Engineer: The target is chromatin remodeling complex protein RSC6 from Alphaproteobacteria, possibly just one domain of it.

Target sequence: MAQNEGPGAGEENDGLHRPLNLSEELSEVVGDGPMGRADVVSGLWDYIKKNDLQDGQEIKADDKLKAVFGKERFTMFEMNEILSDHLQEAD

Starting minibinder: MTYRRRFRRAAERLADAAEADDDRRVRRYVRRAIRALRRAADEAGSEDLASRSLGTVLSFGRMYDENPAARAGIRLLERFVRNGNDYAVLDRD

In silico complex, binder last:
């Protein structure tokens, strides 16, 4: 629990694995949380690949992704920026 | 703010890596992207911003999973995170 790594004065952030609460819309895509950001991102890409939603450097949203991201088409950069609105630290 | 500018720079370097046709150039762009994301996290002082930045690199690896340099960049990122943000990992070939 109390592992401090990295330089500087702050706590070392294990941001890929810290459990997060997911919005209902996001849970419909990747499953129920809580889960770490790495698991969320992995689940999103599993869904995208499984449903053949990747179009080059863009993602073509189906109805579920549109519910999460609010766009018909978006880049992975937009995806990761918007994703944060659907994640909340437990507590 | 500053973290957004550095995040944009990282995104631009990953896009450059995806378009490069030379493995050495791809590795260089990936390393620059990782450094930009780390700097964004340091300047923001927020572990949530660090998480979002690293999530972007993971997405890059999955989007370009048939690109060997992208996979190599993701392995470097994983080692960087596991080794407590040791920058020496980023300099290895």
């Amino acid at each position: 629990m109390a592992q401090n790594e990295g330089p500087g004065a702050g706590e070392e952030n294990d941001g890929l694995h810290r459990p997060l609460n997911l919005s209902e819309e996001l849970s419909e895509v990747v499953g129920d949380g809580p889960m770490g950001r790495a698991d969320v991102v992995s689940g999103l890409w599993d869904y995208i690949k499984k449903n053949d939603l990747q179009d080059g450097q863009e993602i073509k949203a189906d109805d579920k992704l549109k519910a999460v991201f609010g766009k018909e088409r978006f880049t992975m950069f937009e995806m990761n920026e918007i994703l944060s609105d659907h994640l909340q630290e437990a507590d | 703010m500053t973290y957004r500018r550095r995040f944009r720079r990282a995104a631009e370097r990953l896009a450059d890596a995806a378009e490069a046709d030379d493995d050495r150039r791809v590795r260089r762009y990936v390393r620059r992207a990782i450094r930009a994301l780390r700097r964004a996290a340091d300047e923001a002082g927020s572990e949530d911003l660090a998480s979002r930045s690293l999530g972007t690199v993971l997405s890059f690896g999955r989007m370009y999973d048939e690109n060997p340099a992208a996979r190599a960049g993701i392995r470097l990122l994983e080692r960087f995170v596991r080794n407590g943000n040791d920058y020496a990992v980023l300099d290895r070939d």

Analyst: All structures and outcomes here are computed predictions, and real binding may differ.

Engineer: Binder Ala50 has no steady contact, while Ser51 touches target Gly15 and Arg37, hydrogen-bonding to the Gly15 backbone. Does p.Ala50Phe + p.Ser51Val make a better binder?

Analyst: Yes, a better one by prediction, and both changes carry forward. Val51 keeps both neighbors without the hydrogen bond, and Phe50 grazes target Asn13 and Leu16. The pose shifts, giving binder Gly55 a backbone hydrogen bond to target Asn80. Added nonpolar surface may contribute.

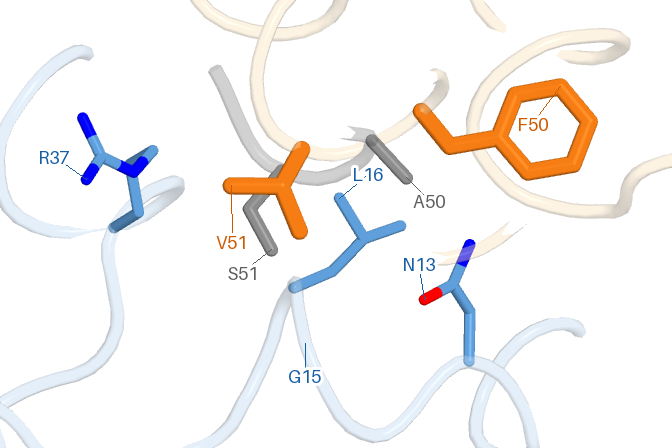
The p.Ser51Val + p.Ala50Phe changes near target Asn13, Gly15, Leu16 and Arg37, with old side chains gray, new ones orange and target residues blue. In every panel, a dashed line is a polar contact in that particular model; the text goes by what most predictions agree on, which may be fewer bonds.

Engineer: Binder Glu47 now bonds to target Gly15 and Arg18. Met63 lies against target Trp45, Gln57 and Met76, with a backbone hydrogen bond to Gln54. Does p.Glu47Trp + p.Met63His help or hurt?

Analyst: It is predicted to hurt badly. No reliable pose emerges, so I can only suspect the loss of a salt bridge and of methionine's flexible packing.

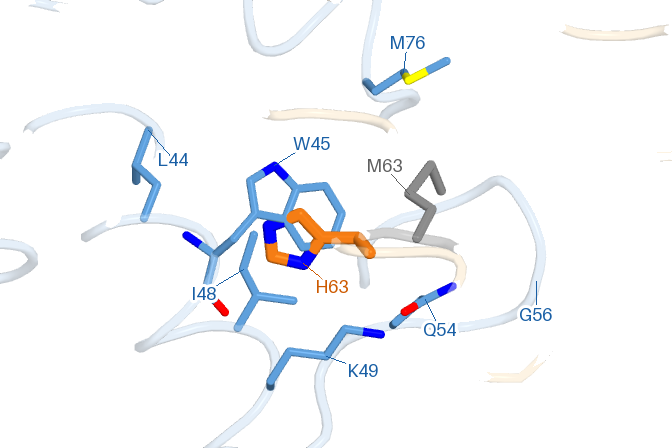
The p.Met63His change overlaid on the earlier pose, near target Trp45, Gln54 and Met76.

Engineer: Binder Thr56 rests on target Phe77. Is binding diminished by p.Thr56Ser + p.Met63Gln?

Analyst: Yes, predicted binding is diminished. Ser56 still touches Phe77. Gln63 keeps Trp45 and hydrogen-bonds to target Lys49 and Gly56, but leaves Gln57 and Met76. The pose shifts and Glu47 loses its salt bridge. The new polar bonds apparently cannot replace what is lost.

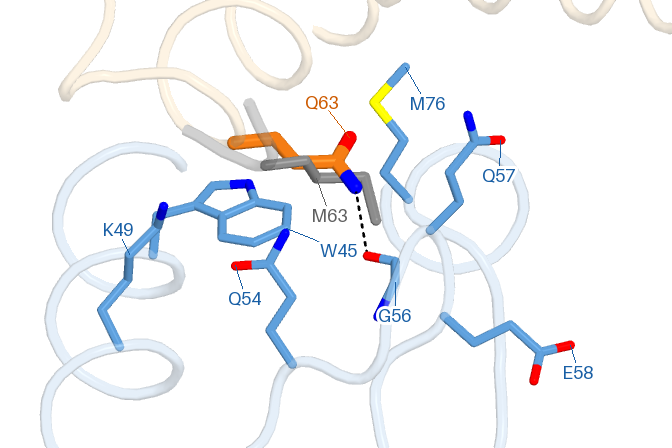
The p.Met63Gln change near target Trp45, Lys49, Gly56 and Met76.

Engineer: Binder Glu19 touches target Gln57, Thr56 touches Phe77, and Asn85 has no steady partner. Is p.Glu19Gln + p.Thr56Trp + p.Asn85Trp expected to enhance or reduce affinity?

Analyst: It is expected to reduce it. Tryptophan may be too bulky at 56, but the pose is too uncertain to tell.

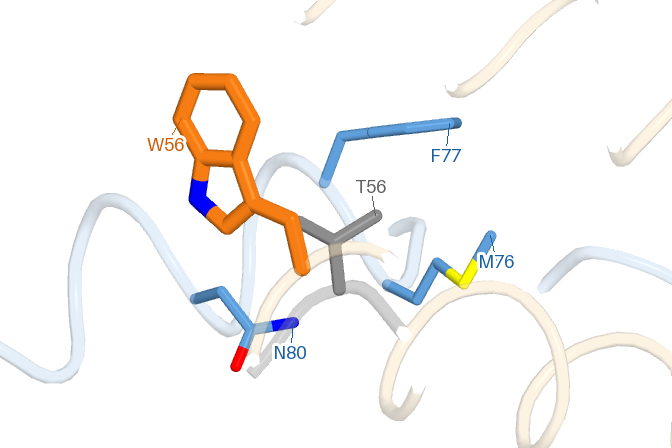
The p.Thr56Trp change overlaid on the earlier pose, near target Met76, Phe77 and Asn80.

Engineer: Binder Ala11 and Glu12 in helix 1 and Thr56 in helix 3 all touch target Phe77. Does p.Ala11Val + p.Glu12Leu + p.Thr56Leu improve the binder?

Analyst: Yes, greatly in the prediction, making this the best design so far. All three still meet Phe77, and Leu56 also reaches target Met76 and Asn80. As the pose shifts, binder Glu66 pairs with target Lys49, while Glu47 loses Arg18. Surrounding an aromatic ring with aliphatic side chains probably buries it better, though the credit can't be divided.

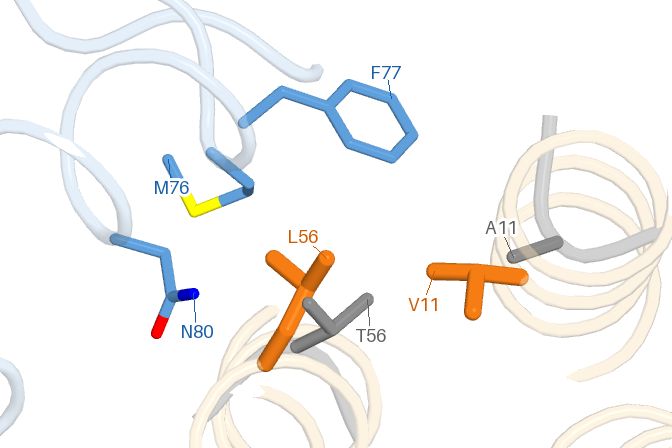
The p.Thr56Leu + p.Ala11Val changes near target Met76, Phe77 and Asn80.

Engineer: Binder Phe60 now contacts target Met76 and Phe77, while Arg5 and Tyr87 have no steady partners. Would p.Arg5Glu + p.Phe60Ala + p.Tyr87Leu help or hurt?

Analyst: It helps, by prediction, and all three changes are kept. Ala60 touches only Met76, which binder Val11 and Ser59 now reach too. Removing the ring may let them settle closer. Glu5 and Leu87 make no steady contacts, but could matter indirectly.

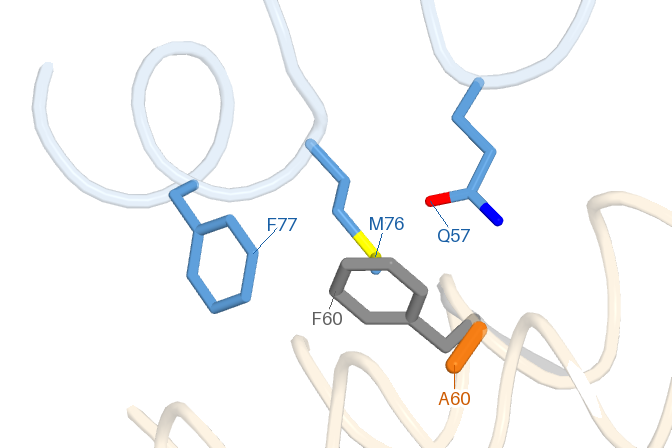
The p.Phe60Ala change near target Gln57, Met76 and Phe77.

Engineer: Binder Glu19 grazes target Gln57, Leu56 covers Met76, Phe77 and Asn80, and Ser59 touches Met76 and hydrogen-bonds to Trp45. Does p.Glu19Gln + p.Leu56Met + p.Ser59Asn diminish binding?

Analyst: Yes, modelled binding is weaker. Gln19 still grazes Gln57. Asn59 keeps the hydrogen bond and adds one to the Met76 backbone, but stops packing against Trp45, and Met56 loses Met76. Close fit seems to matter more here than an extra bond.

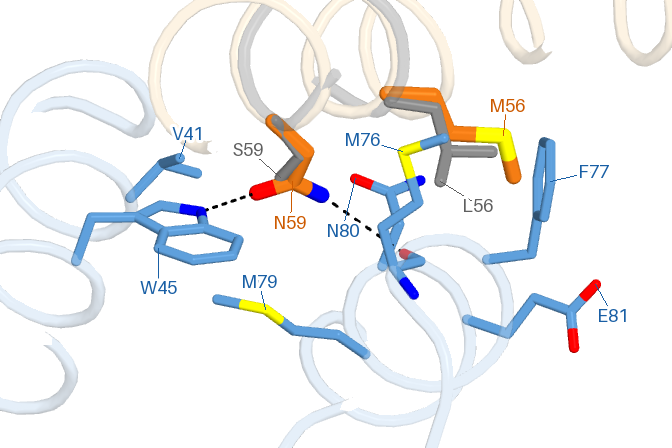
The p.Ser59Asn + p.Leu56Met changes near target Trp45, Met76, Phe77 and Asn80.

Engineer: Binder Leu12 touches target Phe77, and Tyr64 brushes Lys49, Gln54, Gly56 and Gln57. Arg62 lies along target Trp45, hydrogen-bonds to Ser42 and forms a salt bridge with Asp46. Should p.Leu12Met + p.Arg62His + p.Tyr64Asp raise or lower affinity?

Analyst: It is expected to lower it sharply. Histidine lacks arginine's reach and dependable charge, but without a trustworthy pose that explanation is a guess.

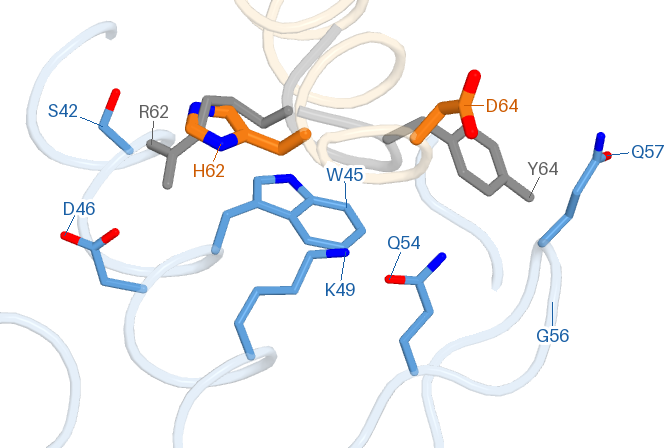
The p.Arg62His + p.Tyr64Asp changes overlaid on the earlier pose, near target Ser42, Trp45, Asp46 and Lys49.

Engineer: Binder Val51 touches target Gly15, and Ala60 touches Met76. Is the binder better with p.Val51Asp + p.Ala60Val + p.Arg62Glu?

Analyst: No, it is predicted to be about the same, and the changes are not kept. Val60 still meets Met76. Glu62 stays against Ser42 and Trp45 but faces the like charge of Asp46. Asp51 gains a salt bridge with target Arg18, which may offset that.

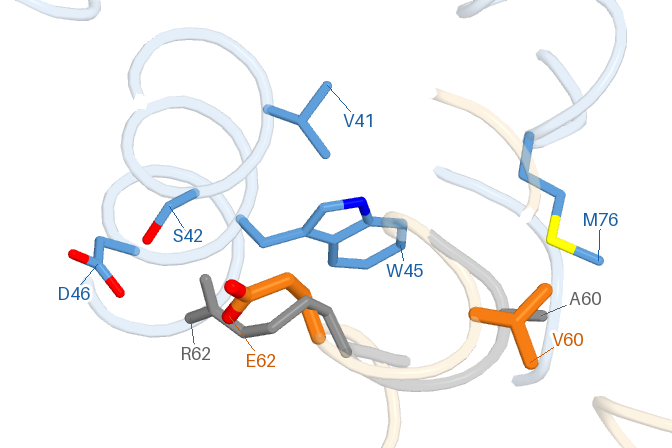
The p.Arg62Glu + p.Ala60Val changes near target Ser42, Trp45, Asp46 and Met76.

Engineer: Just beyond Arg62, binder loop residues Asp65 and Glu66 both form salt bridges with target Lys49. Does p.Arg62Lys + p.Asp65Gly + p.Glu66Asp help or hurt?

Analyst: The prediction is that it hurts. Lys62 keeps Ser42 and Trp45 but misses Asp46, Gly65 only brushes Lys49, and the shorter Asp66 loses contact. Charged groups seem to need the right reach as well as the right sign.

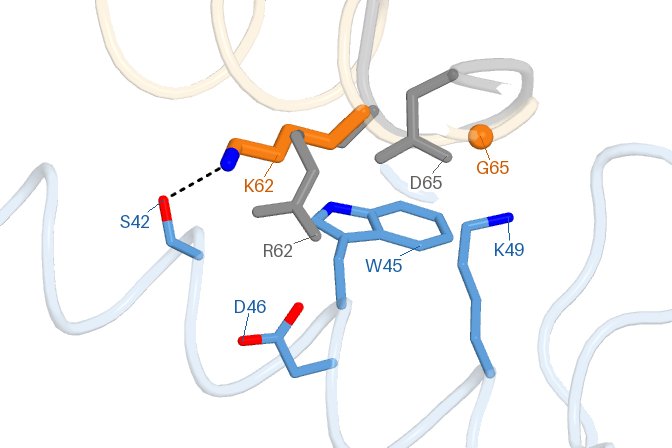
The p.Arg62Lys + p.Asp65Gly changes near target Ser42, Trp45, Asp46 and Lys49.

Engineer: Binder Leu56 sits on target Met76, Phe77 and Asn80, and Tyr64 skims the region around Gln54. Is binding weakened by p.Leu56Glu + p.Tyr64Arg?

Analyst: Yes, severely in the prediction. Arg64 keeps the same light contacts, but Glu56 and binder Val11 both lose Met76. A carboxylate probably pays heavily to shed water beside Phe77, and a new salt bridge from binder Arg8 to target Glu81 doesn't compensate.

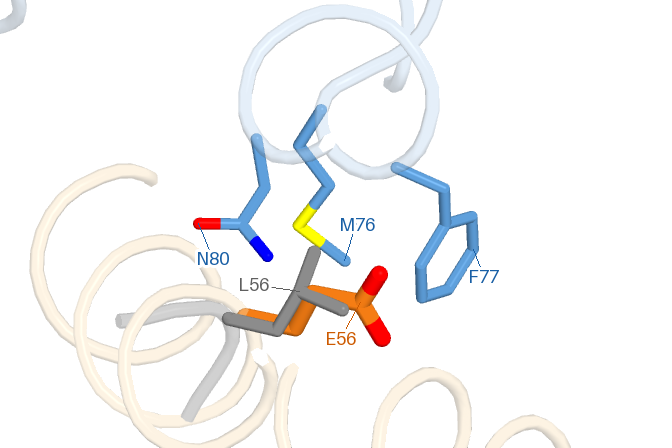
The p.Leu56Glu change near target Met76, Phe77 and Asn80.

Engineer: Binder Leu54 contacts target Leu16, Leu58 contacts Ala38 and Val41, and Val81 in helix 4 contacts Asp14 and Leu16. Is p.Leu54Met + p.Leu58Phe + p.Val81Trp likely to enhance or reduce affinity?

Analyst: A reduction is expected. Met54 loses its contact, Phe58 trades Ala38 for Ser42, and Trp81 trades Asp14 for Ala38. Binder Arg62 no longer packs against Ser42, which suggests the larger rings crowd this surface.

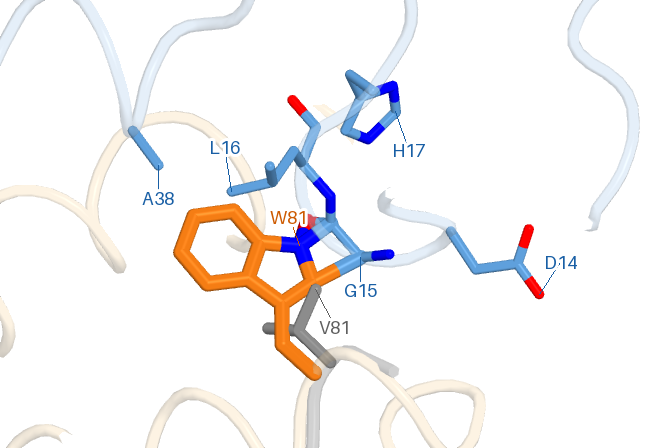
The p.Val81Trp change near target Asp14, Leu16 and Ala38.

Engineer: Binder Ala15 lightly touches target Gln57 and Met76, and Glu19 just reaches Gln57. Does p.Ala15Val + p.Glu19Ser give a better binder?

Analyst: No, predicted binding hardly differs, so the best design so far stands. Val15 sits more firmly against both residues, while Ser19 loses contact. Either the effects cancel or this edge matters little.

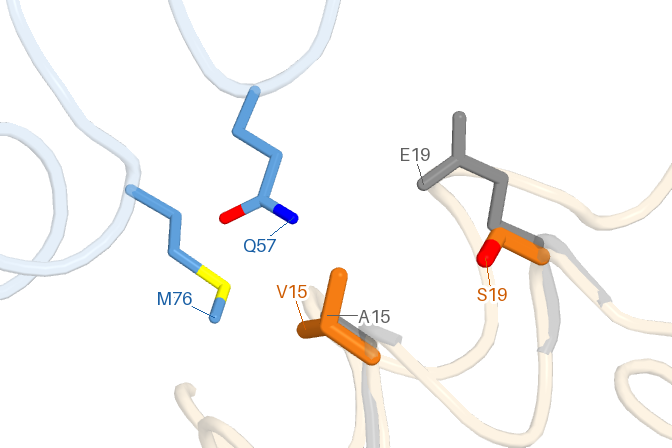
The p.Ala15Val + p.Glu19Ser changes near target Gln57 and Met76.

Engineer: Binder Arg62 and Asp65 pair with target Asp46 and Lys49, and Asn85 grazes Asn13. Does p.Arg62Val + p.Asp65Ser + p.Asn85Gln help or hurt?

Analyst: It hurts greatly, by prediction. Val62 retains only Trp45, and Ser65 and Gln85 have no steady partners. Losing both salt bridges and the Ser42 hydrogen bonds is the likely cause.

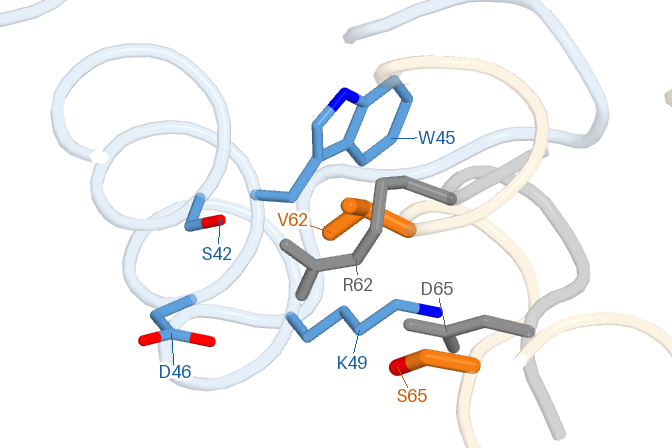
The p.Arg62Val + p.Asp65Ser changes near target Ser42, Trp45, Asp46 and Lys49.

Engineer: Along binder helix 3, Val51 meets target Gly15, Leu58 meets Ala38 and Val41, and Ala60 meets Met76. Is binding diminished with p.Val51Glu + p.Leu58Ser + p.Ala60Gly?

Analyst: Yes, computed binding falls steeply. Glu51 only skims target Arg18 and Arg37, Ser58 loses contact, and Gly60 hardly reaches Met76. The pose shifts, and binder Leu12 and Leu54 lose their partners. Less nonpolar packing probably loosens the helix, and glycine may destabilize it.

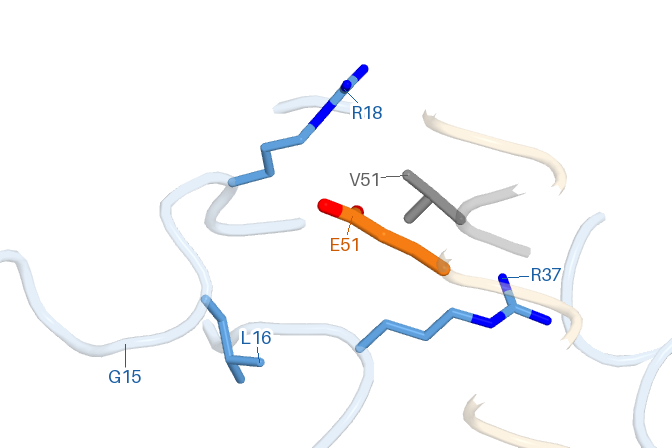
The p.Val51Glu change near target Gly15, Leu16, Arg18 and Arg37.

Engineer: Binder Arg62 pairs with target Asp46, and Glu66 with Lys49. Would p.Arg62Met + p.Glu66Lys enhance or reduce affinity?

Analyst: It is expected to reduce it. Met62 still lies against Ser42 and Trp45 and makes a backbone hydrogen bond to Lys49, while Lys66 has no steady partner. That packing apparently cannot replace both salt bridges.

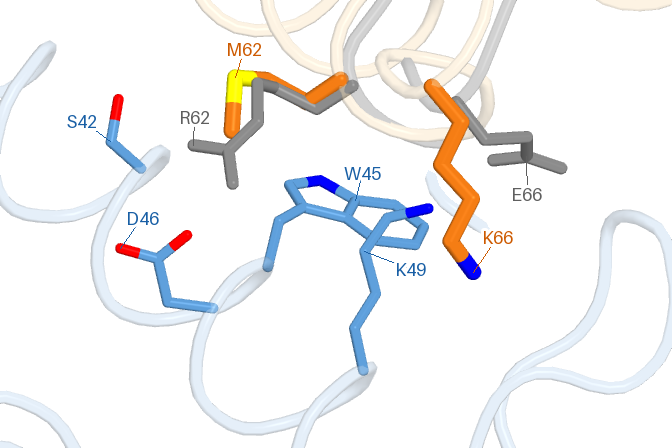
The p.Arg62Met + p.Glu66Lys changes near target Ser42, Trp45, Asp46 and Lys49.

Engineer: Which design is best overall?

Analyst: The one combining p.Arg5Glu + p.Ala11Val + p.Glu12Leu + p.Ala50Phe + p.Ser51Val + p.Thr56Leu + p.Phe60Ala + p.Tyr87Leu. It is predicted to bind far better than the start, with a confidently modelled interface.

Final sequence: MTYRERFRRAVLRLADAAEADDDRRVRRYVRRAIRALRRAADEAGSEDLFVRSLGLVLSAGRMYDENPAARAGIRLLERFVRNGNDLAVLDRD

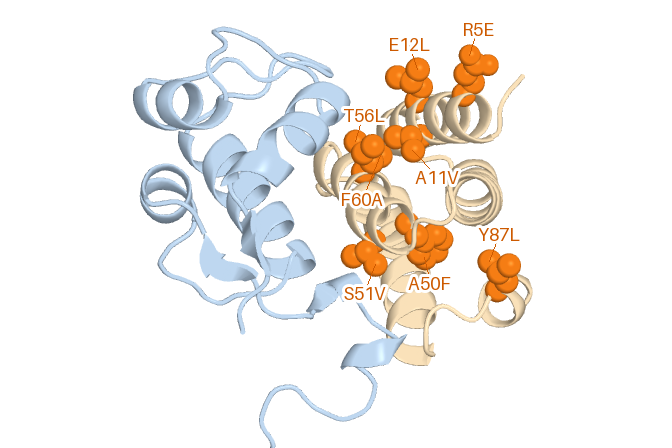
The whole final complex, with the target pale blue, the binder pale orange and side chains that differ from the start as orange spheres.

Engineer: What does this target want from a binder?

Analyst: The predictions favor aliphatic cover for target Met76 and Phe77, from binder Val11, Leu12 and Leu56, with a small residue such as alanine at 60. Binder Ser59 and Met63 suit target Trp45, while Leu54, Leu58 and Val81 cover target Leu16, Ala38 and Val41. They also favor complementary charges: binder Arg62 for target Asp46, and Asp65 and Glu66 for target Lys49, although losing Arg62 is tolerated in a variant that gains a salt bridge elsewhere.

They disfavor charge or great bulk at binder position 56, polar replacements for Met63, serine or phenylalanine at 58, and removing salt bridges without compensation. Every variant combines changes, so each single-position preference remains an inference.